Interviewer: What surface of the target does this antibody cover?

Designer: A patch of helix, strand and loop on an HTH hxlR-type domain-containing protein from Clostridium, where charged side chains lie among leucines and aromatics. Structures and outcomes alike are computer predictions, with no lab measurement behind them.

Interviewer: The target sequence is: MKKKKLRDEDAIEKSLKLLSGKWRLRVILEIYKEDKIRFNKLQKNIDGISSIMLTRILKELIENKLVLREQFDEIPPHVEYSLTREALGLCQVFNVLEELGKKLK

The starting Fv is: VH: EVQLVQSGAEVKKPGSSVKVSCKASGGTLRDYIVSWVRQAPGQGLEWMGGIIPVYGLINYAQKFQGRVTITADESTSTAYMELSSLRSEDTAVYYCAREGSYTSLALDSWGQGTLVTVSS VL: NFMLTQPHSVSESPGKTVTISCTRSSGKKKLSFVYWYQQRPGSAPTTVIYRTYYRASGVPDRFSGSIDSSSNSASLTISGLKTEDEADYYCQSLVRFLFLSVFGGGTKLTVL

Numbering runs sequentially along each chain, and binder residues carry VH or VL. The first candidate combines VH Y55->L and VL Y54->P. Is it a stronger or weaker binder than the start?

Designer: Far weaker, by prediction, so the start remains the working design. VH Y55, in CDR-H2, hydrogen-bonds to target E86 and Q92 and rests against G89, while VL Y54, in CDR-L2, hydrogen-bonds to target E70. With both swapped, no reliable complex emerges. Neither replacement has a hydroxyl, and proline may distort its loop, but the blame can't be divided.

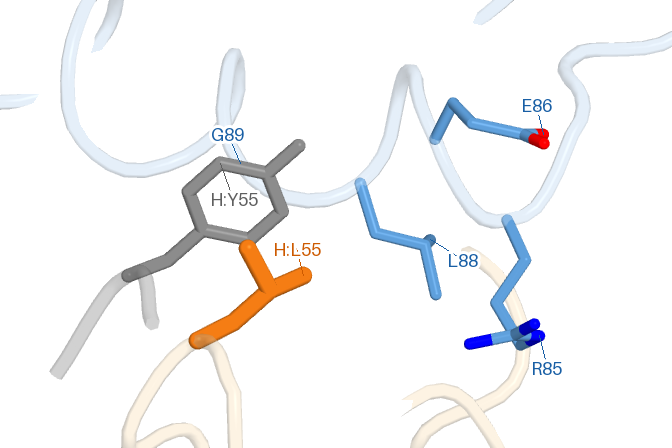
VH Y55->L, with the old side chain gray, the new one orange, and target R85, E86, L88 and G89 blue. Only one of the repeated predictions is pictured each time, with dashes for its possible hydrogen bonds; some don't hold up in repeat predictions, and the text doesn't count them.

Interviewer: What verdict would you give VL R96->I?

Designer: Favourable; predicted binding goes up, and the swap joins the working design. In CDR-L3, the arginine makes only a backbone hydrogen bond to target D35. Isoleucine instead nestles against target Y32 and L88, and VL R51 gains a hydrogen bond to target S82. A compact hydrophobic side chain probably suits those neighbours better than a long, charged one.

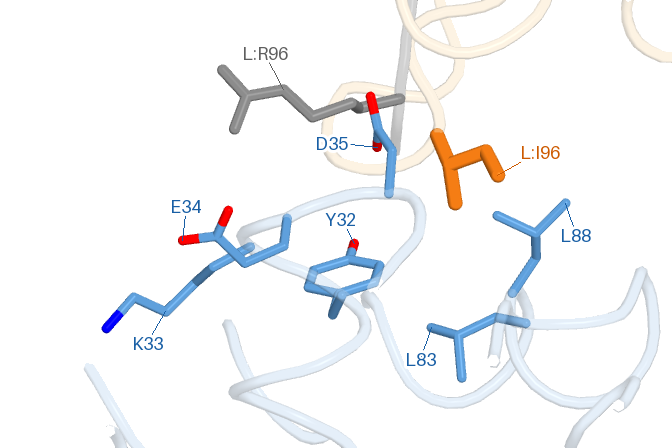
VL R96->I among target Y32, D35, L83 and L88.

Interviewer: Is VH D31->N an upgrade or a downgrade?

Designer: A predicted downgrade, so aspartate stays. Either residue at this CDR-H1 position hydrogen-bonds to target R85 through its backbone, but after the swap VH I33 no longer touches that arginine. Removing a negative charge may weaken the attraction to R85, even without a direct salt bridge.

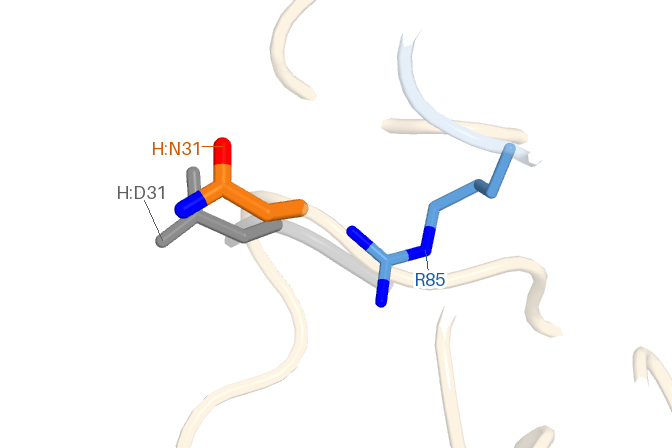
VH D31->N beside target R85.

Interviewer: Is binding worse or better with VL F97->K?

Designer: Better, as modelled, and the lysine is carried forward. Like phenylalanine, it lies against target Y32 and hydrogen-bonds to it through the CDR-L3 backbone. Elsewhere, VL F33 loses contact with target S82, and VL I96 with target Y32. These contacts don't explain the gain.

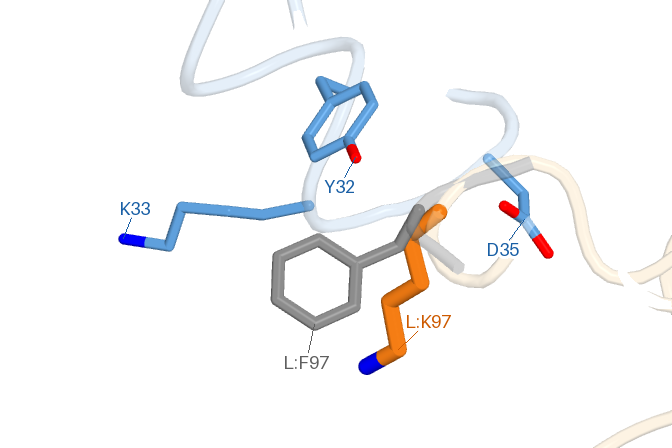
VL F97->K with target Y32, K33 and D35.

Interviewer: Is the VH Y102->F candidate a poorer binder than the working design?

Designer: Yes, it is predicted to be poorer, and tyrosine stays. Both rings, in CDR-H3, sit against target K65, T84 and R85, and the backbone-to-backbone hydrogen bond with R85 persists. VH Y55 even gains a bond to target Q92. The hydroxyl may suit these polar surroundings, but no lost contact accounts for the result.

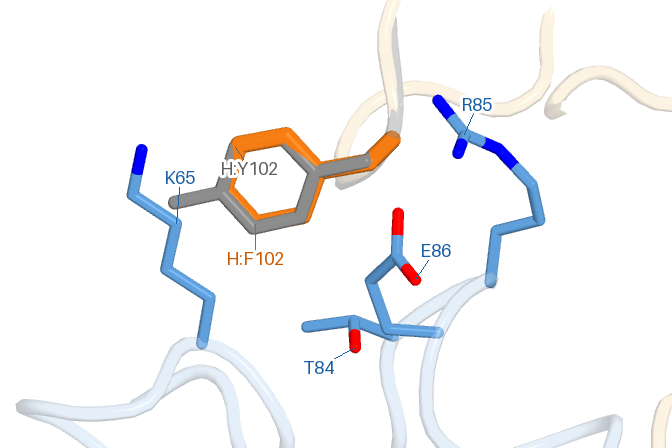
VH Y102->F with target K65, T84, R85 and E86.

Interviewer: Does VH G56->P make a stronger or weaker binder?

Designer: Neither; it is predicted to be about on par, and the working design keeps glycine. Proline preserves the backbone hydrogen bond to target Q92, suggesting that this part of CDR-H2 tolerates stiffening. VH Y55 loses its bond to target E86, while VH Y102 reaches that glutamate and VL K97 bonds to the backbone of target K33.

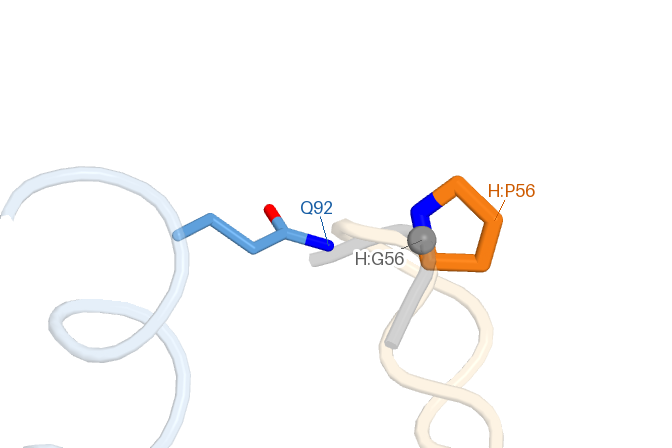
VH G56->P beside target Q92.

Interviewer: What is your verdict on VH Y55->N?

Designer: Strongly unfavourable; computed binding drops steeply, and the swap is discarded. The tyrosine hydrogen-bonds to target E86 and lies over E86 and G89, whereas with asparagine the antibody can't be placed with confidence. Glycine leaves a helix surface open for a broad ring to cover. Asparagine can form hydrogen bonds, but is probably too small for that job.

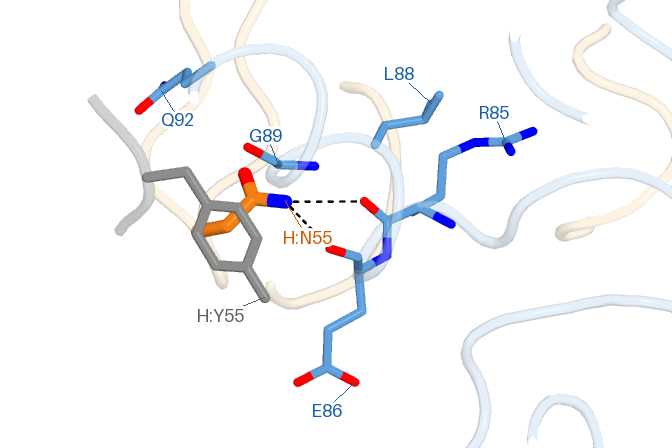
VH Y55->N with target E86, L88, G89 and Q92.

Interviewer: Is VH Y55->W together with VL R51->S an upgrade or a downgrade?

Designer: A large downgrade in the prediction, so neither is kept. Besides changing the ring over target G89, this removes a CDR-L2 arginine that forms a salt bridge with target E70, hydrogen-bonds to S82 and leans on L68. Serine has neither its reach nor its charge. The new complex is too uncertain to read, and either swap could be responsible.

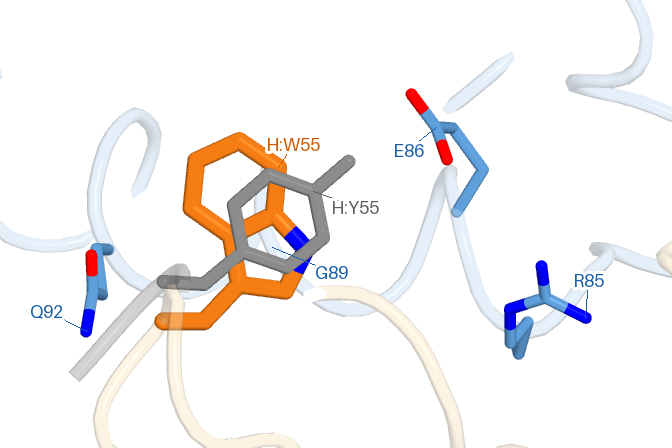
VH Y55->W with target R85, E86, G89 and Q92.

Interviewer: Is binding worse or better with VL F33->T and VL Y54->V?

Designer: Predicted to be worse, so both aromatics stay. In CDR-L1, VL F33 rests against target D35 and K36, while threonine offers a hydrogen bond to K36 instead. Valine loses the tyrosine's hold on target E70. Farther off, VH Y102 lets go of target R85, and VH G56 of target Q92, so the pair may shift how the whole Fv sits.

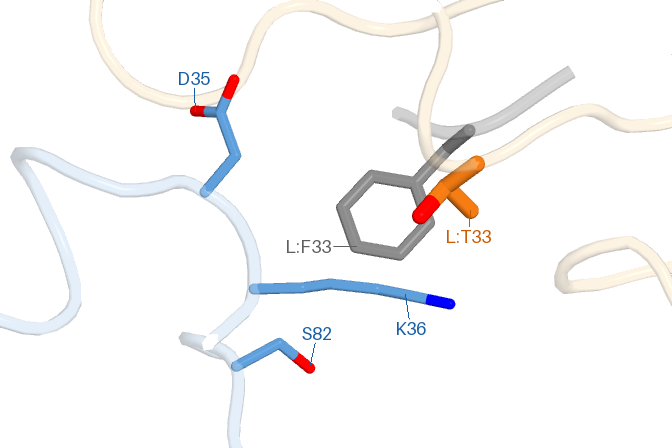
VL F33->T near target D35, K36 and S82.

Interviewer: VH D31->N comes up again, now with VL K97 in place. Is this candidate a poorer binder than the working design?

Designer: Yes, poorer again by prediction, and it is dropped. The backbone bond to target R85 survives. VH L57 and VL I96 lose contact with target L88, VH Y55 trades its bond to target E86 for one to Q92, and VL K97 gains bonds to target K33 and D35. These side effects differ from before, which makes the missing charge a plausible common cause.

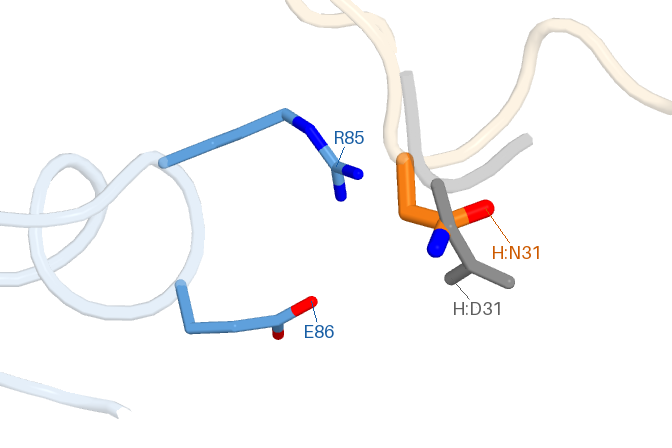
VH D31->N near target R85 and E86.

Interviewer: Do VH Y55->W and VH E99->L give a stronger or weaker binder?

Designer: A far weaker one, as computed, and the working design stands. VH E99, in CDR-H3, forms a salt bridge with target R85; leucine finds no lasting contact. Tryptophan still covers target G89 and makes a backbone bond to Q92, but loses E86, while VH G56 and VH L57 disengage from target Q92 and L88. Both the lost charge pair and the bulkier ring could contribute.

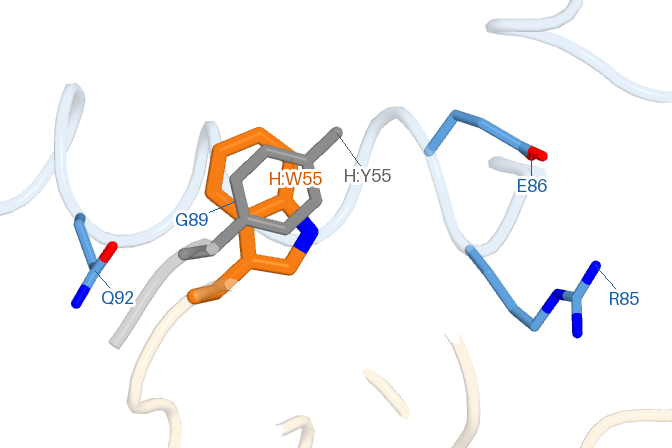
VH Y55->W beside target R85, E86, G89 and Q92.

Interviewer: What verdict would you give VH E99->D with VH L105->F?

Designer: Favourable; expected binding rises, and both enter the working design. Aspartate keeps the salt bridge to target R85 on a shorter side chain. Also in CDR-H3, the leucine touches only that arginine, whereas phenylalanine spans target T84, R85 and L88, though VL I96 loses its contact with L88. Fuller packing around a preserved charge pair may explain the gain, but neither swap is tested alone.

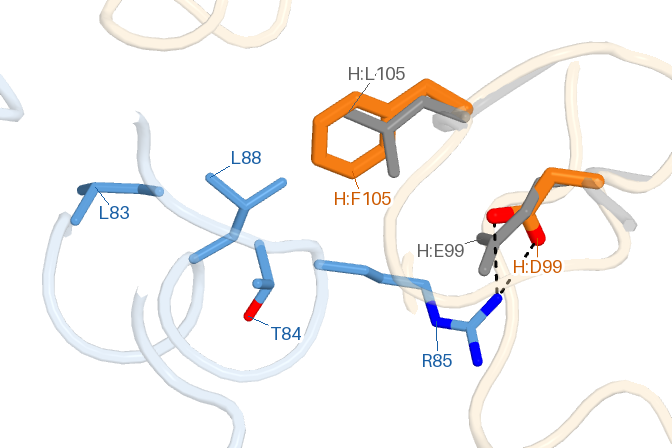
VH E99->D and VH L105->F with target L83, T84, R85 and L88.

Interviewer: Is VH Y32->W an upgrade or a downgrade?

Designer: Neither; a sideways move in the prediction, and it isn't adopted. Either ring in this CDR-H1 position lies against target R85. Hydrogen bonds appear from VH Y55 to target E86 and from VH S101 to target R85, while VL R51 slips off target L68. There seems to be room for the larger ring, without a net benefit.

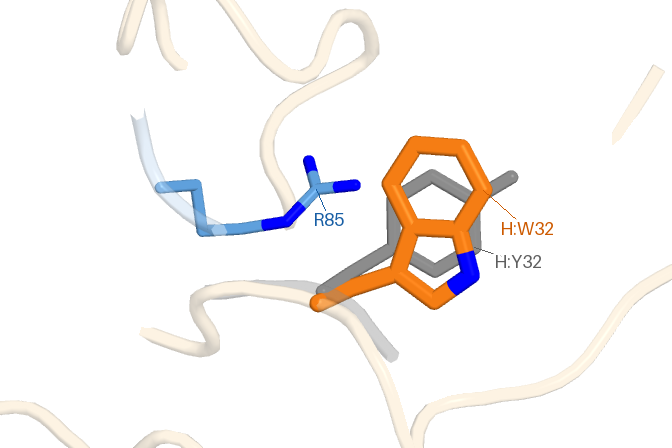
VH Y32->W beside target R85.

Interviewer: Is binding worse or better with VL S32->D and VL Y53->D?

Designer: Neither; modelled binding is about unchanged, and the working design stays as it is. The CDR-L1 serine hydrogen-bonds to target D35 and K36, and aspartate replaces those bonds with a salt bridge to K36. In CDR-L2, the other aspartate gives up the tyrosine's contact with target F72. The effects may cancel, or both may be small.

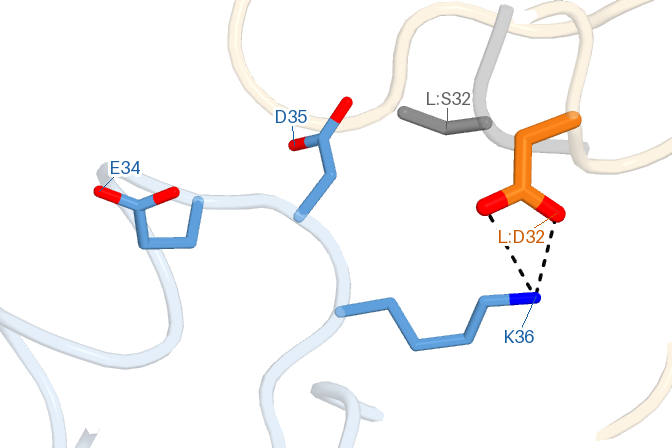
VL S32->D with target E34, D35 and K36.

Interviewer: Is the candidate with VH F105->N and VL Y53->F a poorer binder?

Designer: Yes, the prediction is poorer, so neither swap is taken up. Asparagine only grazes target R85, where the ring covers T84, R85 and L88, and VH G56 loses its bond to target Q92. VL F53 meets target F72 just as tyrosine does. That makes the lost CDR-H3 packing the likelier cause, although the pairing leaves it unproven.

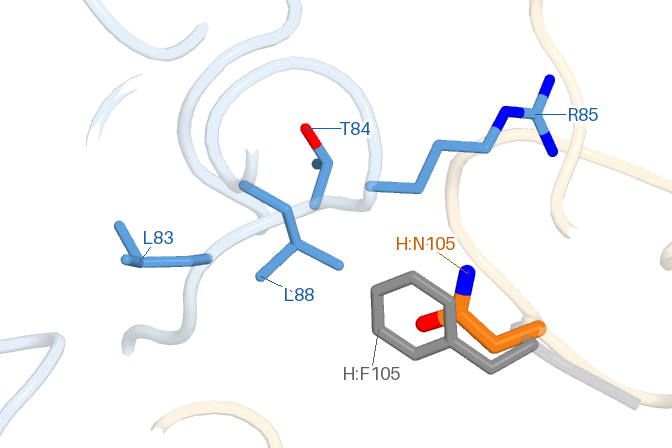
VH F105->N with target L83, T84, R85 and L88.

Interviewer: Do VL F33->L and VL Y54->T make a stronger or weaker binder?

Designer: Neither; predicted binding is about level, and they aren't carried forward. Leucine keeps contact with target D35 but not K36, threonine loses target E70, and VL K97 loses bonds to target K33 and D35. So the VL Y54 bond looks dispensable here. The earlier threonine and valine pair may suffer from less hydrophobic bulk at VL 33, but both its swaps and its background differ.

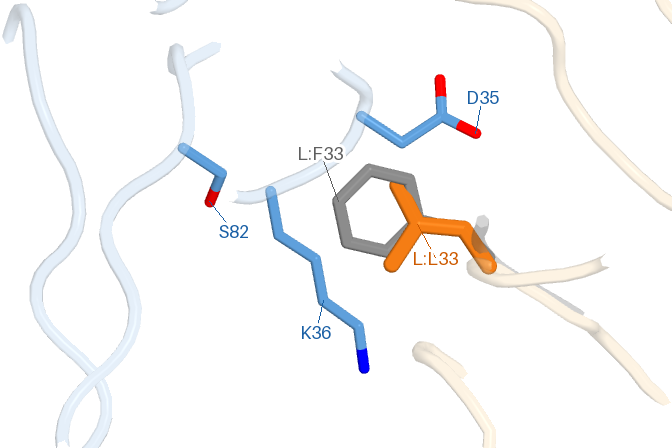
VL F33->L near target D35, K36 and S82.

Interviewer: Which design comes out best overall?

Designer: The one carrying VL R96->I, VL F97->K, VH E99->D and VH L105->F. It is predicted to bind far better than the start, with a confidently modelled interface.

Its sequence is: VH: EVQLVQSGAEVKKPGSSVKVSCKASGGTLRDYIVSWVRQAPGQGLEWMGGIIPVYGLINYAQKFQGRVTITADESTSTAYMELSSLRSEDTAVYYCARDGSYTSFALDSWGQGTLVTVSS VL: NFMLTQPHSVSESPGKTVTISCTRSSGKKKLSFVYWYQQRPGSAPTTVIYRTYYRASGVPDRFSGSIDSSSNSASLTISGLKTEDEADYYCQSLVIKLFLSVFGGGTKLTVL

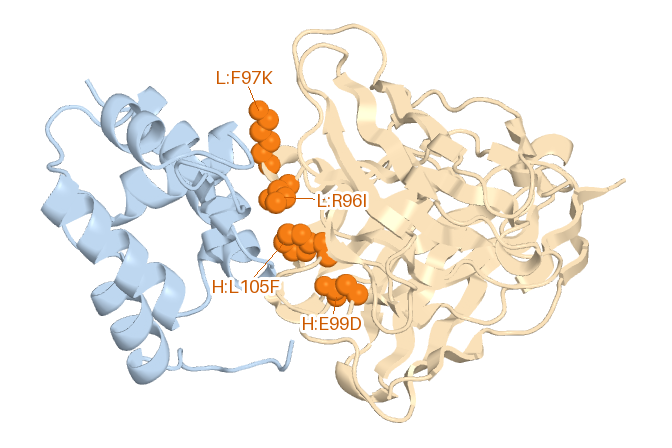
The whole final complex, with the target pale blue, the binder pale orange, and side chains that differ from the start as orange spheres.

Interviewer: What does this target want from a binder?

Designer: The predictions favour surrounding target R85 with acids and aromatics: aspartate at VH 31, a salt-bridging acid at VH 99, tyrosine at VH 102 and phenylalanine at VH 105. Along the same helix, they favour tyrosine at VH 55 over target E86 and G89, with VH I52 and VH L57 covering target L88. On the light chain, they prefer isoleucine at VL 96 and lysine at VL 97, while VL R51 pairs with target E70.

VH 32, VH 56, VL 32 and VL 53 appear more forgiving, as does VL 54 when paired with leucine at VL 33. The predictions argue against neutralising the acids near target R85, removing the hydroxyl at VH 102, or putting a small polar residue at VH 105, though the evidence at VH 99 and VH 105 comes from paired swaps. Above all, they favour keeping VH Y55, since every candidate that replaces it is expected to bind far more weakly.